# Exploring a nanobody interface with 5-hydroxyisourate hydrolase

Target, bacterial 5-hydroxyisourate hydrolase: MAGRLTTHVLDTVHGTPASGVAVTLCDQDGNEIASGTTNADGRLDGPILDGDTFLPGRYTLEFGAGDYFRRVGLDLPEPAFLDVVVIAFGIADASSHYHVPLLISPYSYSTYRGS

Starting nanobody, numbered sequentially rather than by antibody convention: QVQLQESGGGLVQPGGSLRLSCAASGFTGDVFYMSWVRQAPGEGREWVSGILSETGQKDYADSVKGRFTIARDNVKNTLYLLMDSLKSDDTAVYYCAKLDIYDDDDDDGVEASWGQGTQVTVSS

The two are predicted to dock like this:
């Protein structure tokens, strides 16, 4: 079975999926290799990376949290404290599913390896 | 269905303390996020503090950091908020919230449960 990379963004202020969050995947050199925007369920419409391009290595995910919270009506300072949330992680097994969920609030975030 | 019941609110002088409780009933999965969200009259919702079941990570809004403590009793299935050094700005209805997170490939999503709220009033 081929592995894949997925994410899920949740808004802890409103208790909802975070829809319309920009998500960018970069390699270890900072080159963008994939991007997307979360749908109504706070997910991308498919894996952000799969198939022949899903390879072991070091990566970052970048999430536009500040832009999201302003769009849903929060009055945040400029710049926002958590403007872009960056998660650095590793993929060791190209046959595994890597799920990287993100819970966001204006001043905190949480992540874990999901399933 | 998860049901949440808050208690522990009341009237307190500035500088005082209160402990809020949120008793949860009903079956949930292994991954969930429990939190306190408050709302003052005529204001939007303000996330106060939360705890993620998967990691045990606790986080606080800057406005309450160092004064409030969140805790969860796994045996009693109860979430607490210990509020110290209370200020007039802390006057609000405090809601307990629980997000049950379903992260399988079938996109089961997230289910939110909210309590009815408990009033905290800090007199001037």
């Amino acid at each position: 079975m081929a592995g894949r990379l997925t994410t899920h963004v949740l808004d802890t202020v409103h208790g909802t999926p975070a829809s319309g969050v920009a998500v960018t995947l970069c390699d270890q050199d900072g080159n963008e290799i994939a991007s997307g925007t979360t749908n109504a369920d706070g997910r991308l419409d498919g894996p952000i990376l799969d198939g022949d391009t899903f390879l072991p290595g070091r990566y970052t995910l970048e999430f536009g949290a500040g832009d999201y919270f302003r769009r849903v009506g929060l009055d945040l300072p400029e710049p926002a404290f958590l403007d872009v949330v960056v998660i650095a992680f590793g993929i060791a097994d190209a046959s595994s599913h890597y799920h990287v969920p993100l819970l966001i609030s204006p001043y905190s975030y949480s992540t874990y390896r999901g399933s | 269905q998860v049901q949440l019941q808050e208690s522990g609110g009341g009237l307190v002088q500035p500088g005082g303390s209160l402990r809020l409780s949120c008793a949860a009933s009903g079956f949930t999965g292994d991954v969930f996020y429990m939190s306190w969200v408050r709302q003052a009259p005529g204001e939007g919702r303000e996330w106060v503090s939360g705890i993620l079941s998967e990691t045990g990570q606790k986080d606080y809004a800057d406005s309450v950091k160092g004064r409030f403590t969140i805790a969860r009793d796994n045996v009693k299935n109860t979430l607490y908020l210990l509020m110290d050094s209370l200020k007039s700005d802390d006057t609000a209805v405090y809601y307990c919230a629980k997000l049950d997170i379903y992260d399988d490939d079938d996109d089961d999503g997230v289910e939110a449960s909210w309590g009815q709220g408990t009033q905290v009033t800090v007199s001037s």

All structures and binding effects are computed estimates, untested by experiment.

## Mutant 1

Binder Gln57 hydrogen-bonds to the backbone of target Tyr109, and binder Ile101 rests against target Leu10 and Leu103. What follows from changing glutamine 57 to phenylalanine and isoleucine 101 to valine?

Prediction: Predicted affinity decreases sharply, with no reliable bound structure. Losing either the hydrogen-bonding amide or some hydrophobic bulk could be responsible. The starting design remains the template.

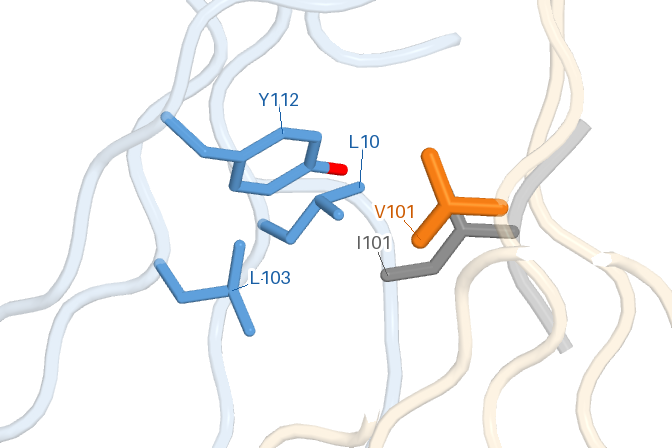
Isoleucine 101 to valine (old side chain gray, new orange), with target Leu10, Leu103 and Tyr112 in blue. Throughout, dashed lines are the polar contacts of just the one model drawn; some don't hold up in repeat predictions, and the text doesn't count them.

## Mutant 2

Binder Asp106 has no stable contact, while Gly109 grazes target His8 and Arg43. What if we change aspartate 106 to glycine and glycine 109 to asparagine?

Prediction: The mutant is predicted to bind more tightly and becomes the template. Both new residues make only faint contacts, but binder Asp108 gains a hydrogen bond to target His8 and a salt bridge to target Arg43. The changes may let this loop, CDR3, settle differently.

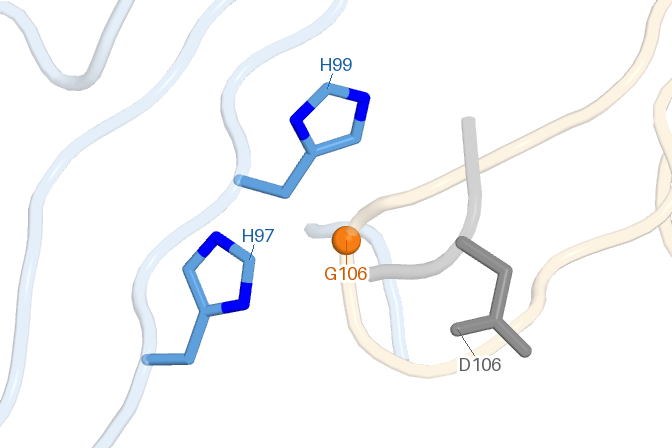
Aspartate 106 to glycine near target His97 and His99, with the old binder overlaid on the new pose.

## Mutant 3

Binder Leu52 lies against target Tyr112, and Thr55 brushes target Thr111. How do leucine 52 to glutamine and threonine 55 to glutamine fare?

Prediction: This mutant is predicted to bind much more weakly than the template. No dependable pose emerges, though a polar amide may suit the aromatic ring less well than leucine.

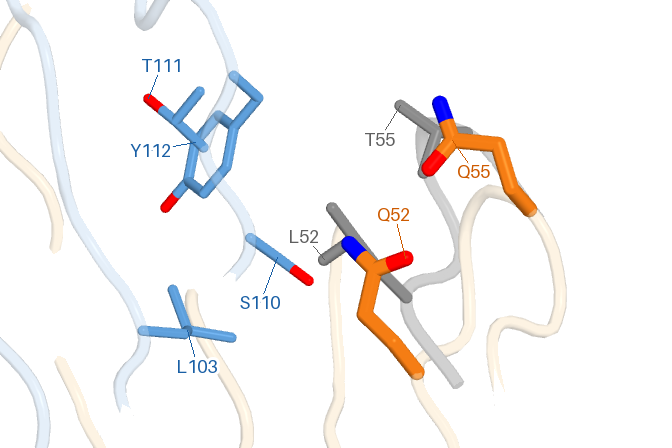
Leucine 52 and threonine 55 to glutamine, beside target Thr111 and Tyr112.

## Mutant 4

Binder Gly106 skims target Thr6, His97, His99 and Ser115, while Val110 contacts target Leu10. What about glycine 106 to phenylalanine with valine 110 to tyrosine?

Prediction: Predicted affinity decreases. Phe106 only grazes target Arg43, and Tyr110 meets target His8, which loses its hydrogen bond to binder Asp108. The added rings probably displace the loop.

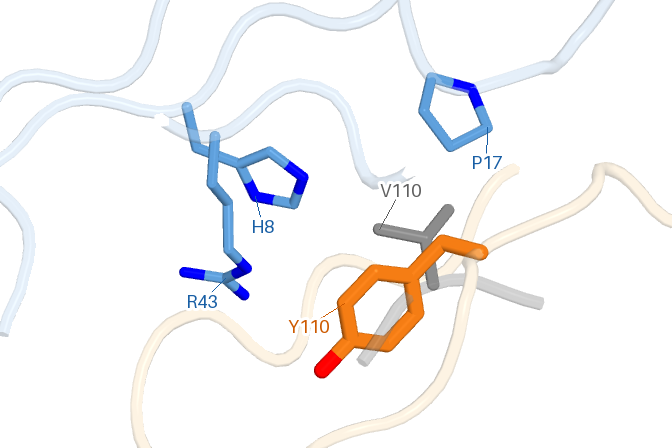
Valine 110 to tyrosine near target His8 and Arg43, with the old binder overlaid on the new pose.

## Mutant 5

Binder Asp59 hydrogen-bonds to target Ser108. Binder Asp108 bonds to target His8, His99 and Arg43, the last also brushed by binder Asn109. What comes of aspartate 59 to alanine, aspartate 108 to tryptophan and asparagine 109 to glutamine?

Prediction: The nanobody is predicted to bind more weakly. Trp108 lies against target His99 and Gly114, which apparently cannot make up for the lost bonds of two carboxylates.

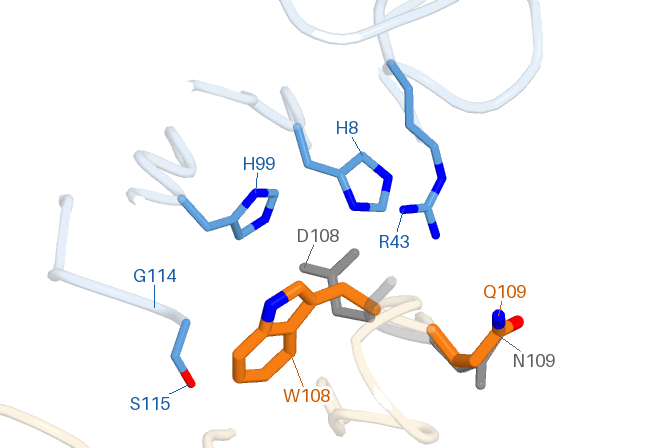
Aspartate 108 to tryptophan and asparagine 109 to glutamine, near target His8, Arg43 and His99.

## Mutant 6

Binder Ser35 and Asp107 lightly touch target Thr12 and Arg43, respectively. What is the effect of serine 35 to methionine and aspartate 107 to asparagine?

Prediction: Predicted affinity is essentially unchanged, and the template stays. Met35 settles against target Thr12, while binder Asp108 loses its hydrogen bond to target His8. Gains and losses may cancel.

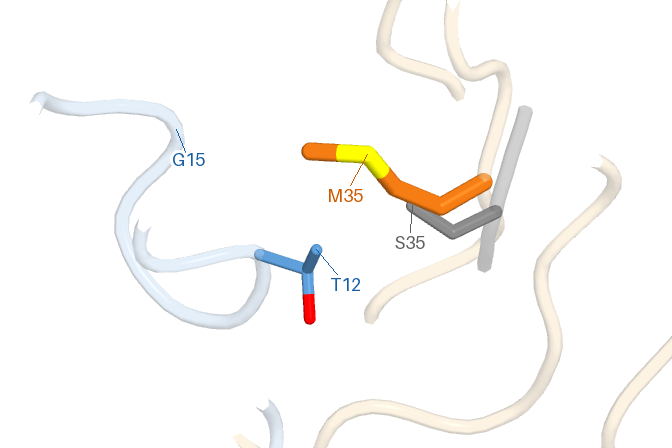
Serine 35 to methionine beside target Thr12 and Gly15.

## Mutant 7

Binder Leu52 and Glu54 contact target Tyr112, and Asp105 grazes target His97 and Ser115. What happens with leucine 52 to threonine, glutamate 54 to valine and aspartate 105 to asparagine?

Prediction: Together they decrease predicted affinity. Val54 keeps target Tyr112, but Thr52 meets target Ser110 instead, and binder Gln57 loses its bond to the target backbone. This edge of the interface may have shifted.

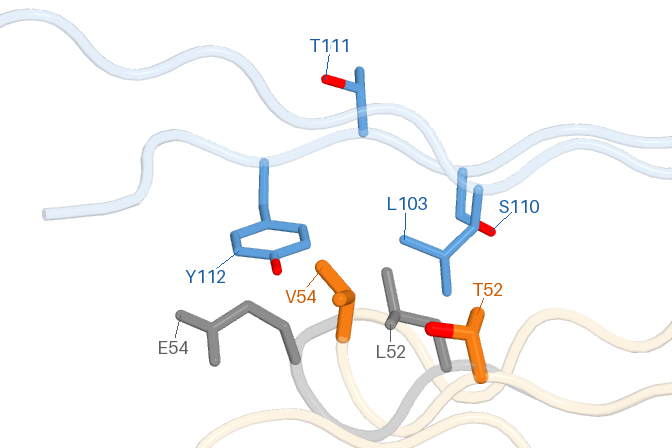
Leucine 52 to threonine and glutamate 54 to valine, near target Ser110 and Tyr112.

## Mutant 8

Binder Glu54 sits against target Tyr112, and Asp103 against target Ser115. How does binding respond to glutamate 54 to methionine and aspartate 103 to glutamate?

Prediction: Predicted affinity increases, making this the new template. The longer Glu103 reaches a hydrogen bond with target Ser115, and Met54 offers target Tyr112 an uncharged surface. Either could account for the gain.

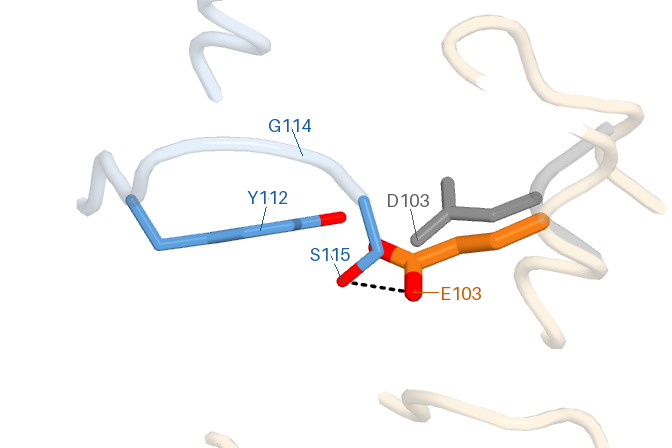
Aspartate 103 to glutamate near target Tyr112 and Ser115.

## Mutant 9

Binder Tyr33 contacts target Thr12 and Leu103, the Gly106 backbone bonds to target His97 and Ser115, and Ala112 skims target Gly15. What if we change tyrosine 33 to tryptophan, glycine 106 to threonine and alanine 112 to serine?

Prediction: There is a large decrease in predicted affinity. Trp33 keeps the same partners and Ser112 bonds to target Gly15, but Thr106 lacks glycine's bonds, and binder Trp47 and Trp114 lose packing. Crowding is a plausible cause.

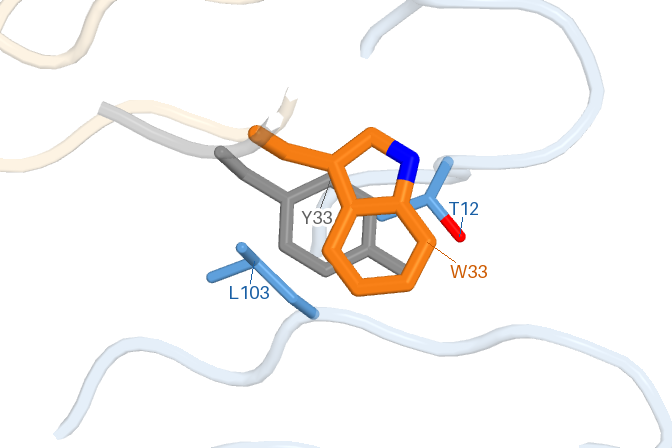
Tyrosine 33 to tryptophan beside target Thr12 and Leu103.

## Mutant 10

Binder Ile101 now rests on target Tyr112, and Val110 on target Leu10. What do isoleucine 101 to phenylalanine and valine 110 to isoleucine do?

Prediction: The mutant is predicted to bind far more weakly and cannot be placed reliably. Both side chains stay hydrophobic, so size or shape is the likelier problem.

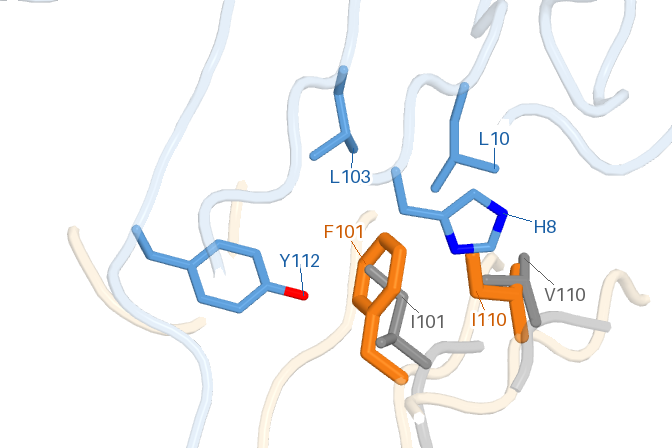
Isoleucine 101 to phenylalanine and valine 110 to isoleucine, near target Leu10 and Tyr112.

## Mutant 11

Binder Met34 has no lasting target contact, whereas Leu99 covers target Gly15. What follows from methionine 34 to glutamate and leucine 99 to arginine?

Prediction: Predicted affinity decreases steeply, leaving no trustworthy complex. Either new charge might be poorly accommodated.

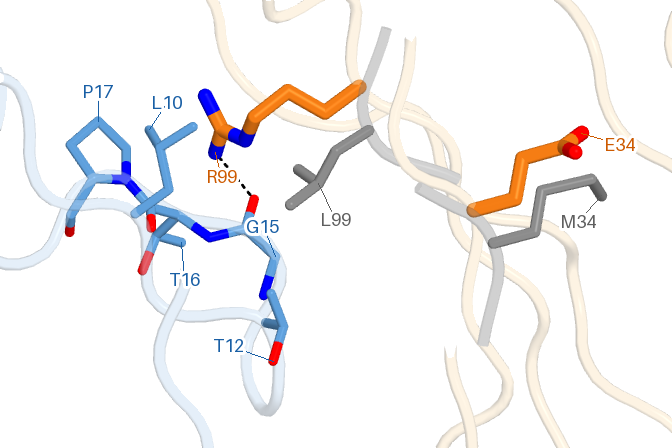
Methionine 34 to glutamate and leucine 99 to arginine, with target Leu10, Thr12 and Gly15.

## Mutant 12

Binder Leu99 contacts target Gly15, and Glu103 hydrogen-bonds to target Ser115. How about leucine 99 to isoleucine and glutamate 103 to aspartate?

Prediction: This version is predicted to bind more weakly. Ile99 makes only glancing contacts and Asp103 no steady ones, while the loop trades several bonds for others. Altered branching and shorter reach may both matter.

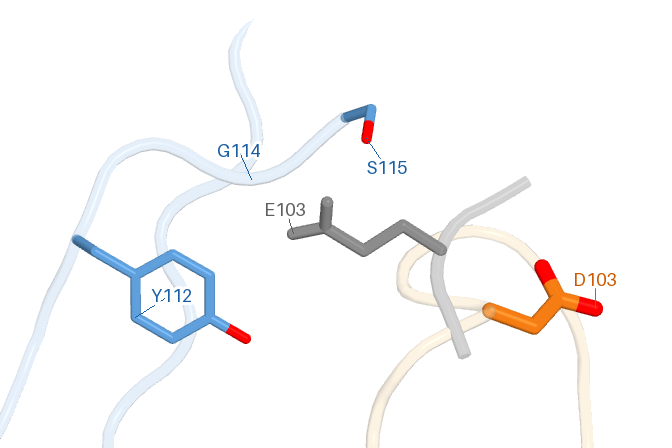
Glutamate 103 to aspartate near target Tyr112 and Ser115.

## Mutant 13

Binder Val31 and Met54 both lean on target Tyr112. What results from valine 31 to isoleucine and methionine 54 to valine?

Prediction: Predicted affinity holds about level, so the template is kept. Both replacements still contact target Tyr112, suggesting that its ring accepts various aliphatic partners.

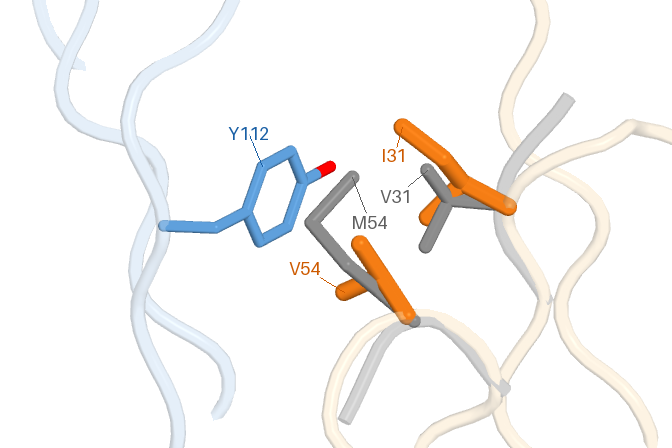
Valine 31 to isoleucine and methionine 54 to valine, beside target Tyr112.

## Mutant 14

Binder Asp59 bonds to target Ser108, Leu99 covers target Gly15, and Asp105 brushes target His97 and Ser115. What about aspartate 59 to histidine, leucine 99 to isoleucine and aspartate 105 to tyrosine?

Prediction: The combination is predicted to bind much more weakly. Tyr105 meets target Thr6 and His97, but binder positions 57, 59, 106 and 107 each lose a polar bond, probably outweighing the new packing.

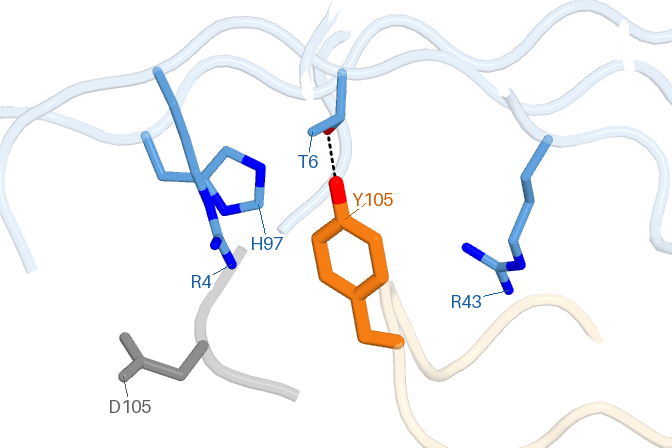
Aspartate 105 to tyrosine near target Thr6 and His97, with the old binder overlaid on the new pose.

## Mutant 15

Binder Met34 lacks a steady target partner, Ser35 grazes target Thr12, and Met54 contacts target Tyr112. What happens with methionine 34 to glutamate, serine 35 to methionine and methionine 54 to isoleucine?

Prediction: Predicted to bind more tightly, this mutant becomes the template. Met35 fits against target Thr12, Ile54 retains target Tyr112, and Glu34 makes no stable contact. The extra packing may help, but Met35 brought no net gain in mutant 6, so contacts do not fully explain the result.

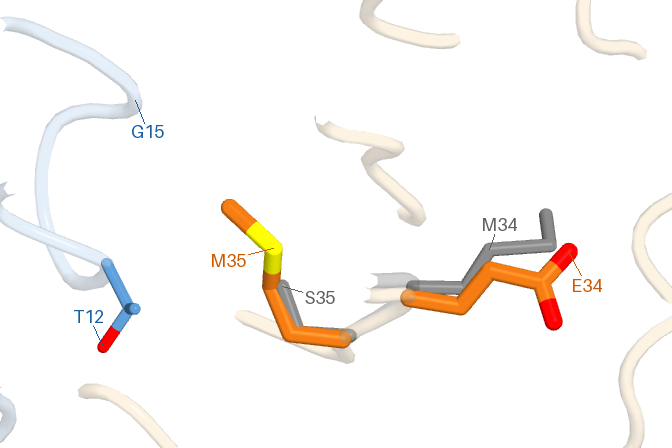
Methionine 34 to glutamate and serine 35 to methionine, with target Thr12 and Gly15.

## Mutant 16

Binder Met35 rests on target Thr12, and Leu99 on target Gly15. How do methionine 35 to serine and leucine 99 to arginine fare?

Prediction: Predicted affinity decreases greatly, without a credible pose. Arg99, shared with mutant 11, is the likely cause, since Ser35 and Glu34 have each been tolerated. Its charge may be buried without a partner.

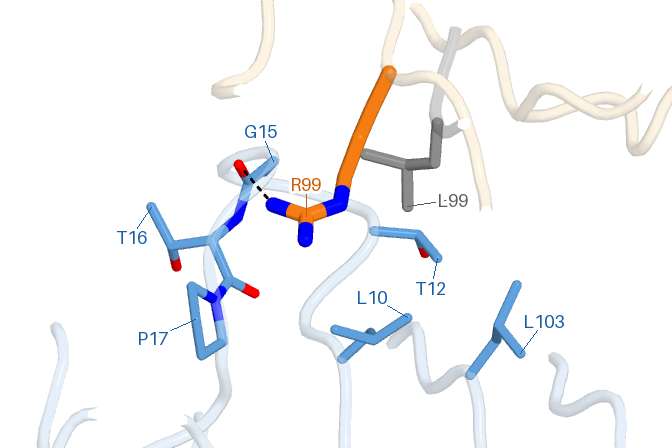
Leucine 99 to arginine near target Leu10, Thr12 and Gly15.

## Mutant 17

Binder Asp100 has no stable contact. Binder Asp107 and Asp108 form salt bridges with target Arg43, and Asp108 also bonds to target His8 and His99. What comes of aspartate 100 to glutamate, aspartate 107 to glycine and aspartate 108 to glutamate?

Prediction: The nanobody is predicted to bind far more weakly. Glu108 keeps the histidine bonds, but both salt bridges vanish, suggesting that the placement of negative charge matters.

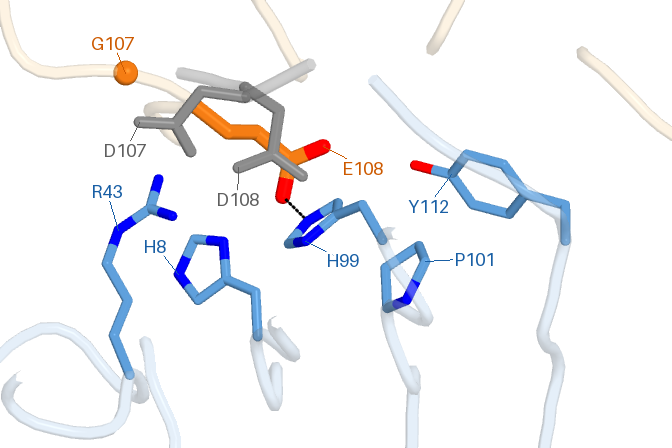
Aspartate 107 to glycine and aspartate 108 to glutamate, near target His8, Arg43 and His99.

## Mutant 18

Binder Val31 contacts target Tyr112, while Asp108 engages target His8, Arg43 and His99. What if we change valine 31 to glutamine and aspartate 108 to tyrosine?

Prediction: Predicted affinity decreases markedly, and the pose is uncertain. As in mutant 5, an aromatic ring seems a poor substitute for the carboxylate, though Gln31 may contribute.

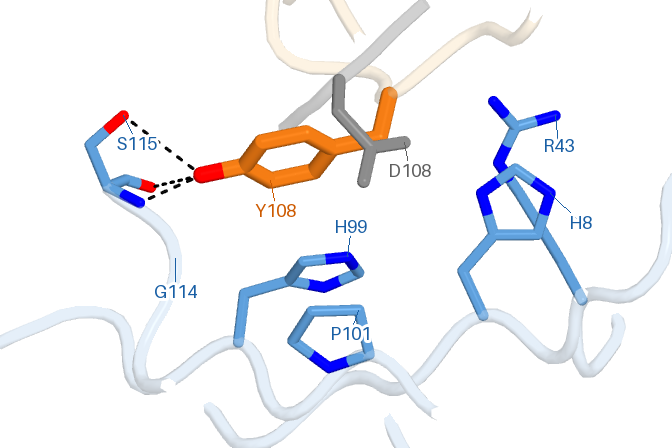
Aspartate 108 to tyrosine near target His8, Arg43 and His99.

## Mutant 19

Binder Leu99 covers target Gly15, Glu103 bonds to the backbone of target Ser115, and Asp107 pairs with target Arg43. What follows from leucine 99 to asparagine, glutamate 103 to aspartate and aspartate 107 to tyrosine?

Prediction: The mutant is predicted to bind much more weakly, with no convincing bound arrangement. Packing, reach and charge pairing could all suffer.

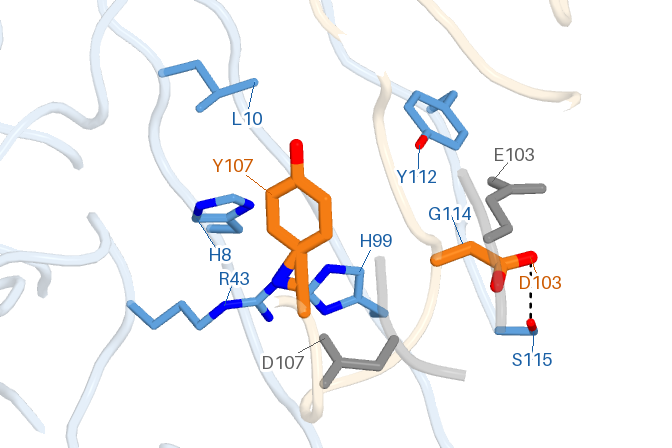
Glutamate 103 to aspartate and aspartate 107 to tyrosine, near target Arg43 and Ser115.

## What the predictions favor

The best design is mutant 15: QVQLQESGGGLVQPGGSLRLSCAASGFTGDVFYEMWVRQAPGEGREWVSGILSITGQKDYADSVKGRFTIARDNVKNTLYLLMDSLKSDDTAVYYCAKLDIYEDDGDDNVEASWGQGTQVTVSS

It carries Glu34, Met35, Ile54, Glu103, Gly106 and Asn109, and is predicted to bind far more tightly than the starting nanobody. Confidence in its modeled interface is moderate.

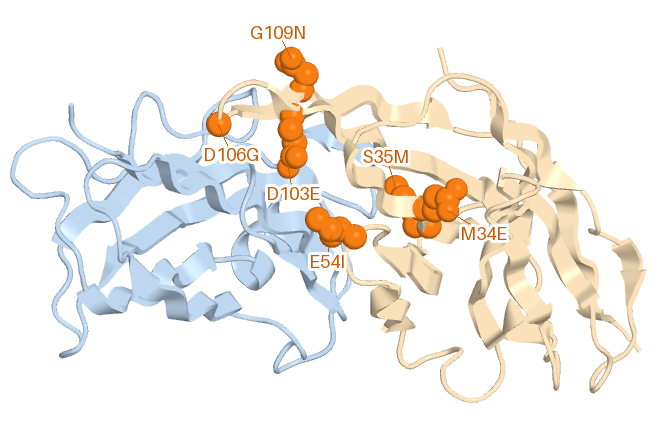
The final complex, with the target pale blue, the binder pale orange and side chains that differ from the start as orange spheres.

Most changes came in groups, so individual preferences are inferred. In the binder's CDR3, the predictions favor aspartates at 107 and 108 facing target Arg43, with Asp108 also reaching target His8 and His99. They favor glycine at 106 for backbone bonding and glutamate at 103 to reach target Ser115.

Elsewhere they favor aliphatic side chains at binder positions 31, 54 and 101 around target Tyr112, along with Leu52 beside target Ser110, Tyr33 and Met35 against target Thr12, Leu99 over target Gly15, and Val110 against target Leu10. Binder Trp47 adds framework packing, while Gln57 and Asp59 hydrogen-bond to target Tyr109 and Ser108.

They disfavor arginine at binder position 99, larger residues at 106 or 108, extra bulk at 101 and 110 together, and changes that sacrifice the salt bridges or the hydrogen bonds from 57 and 59.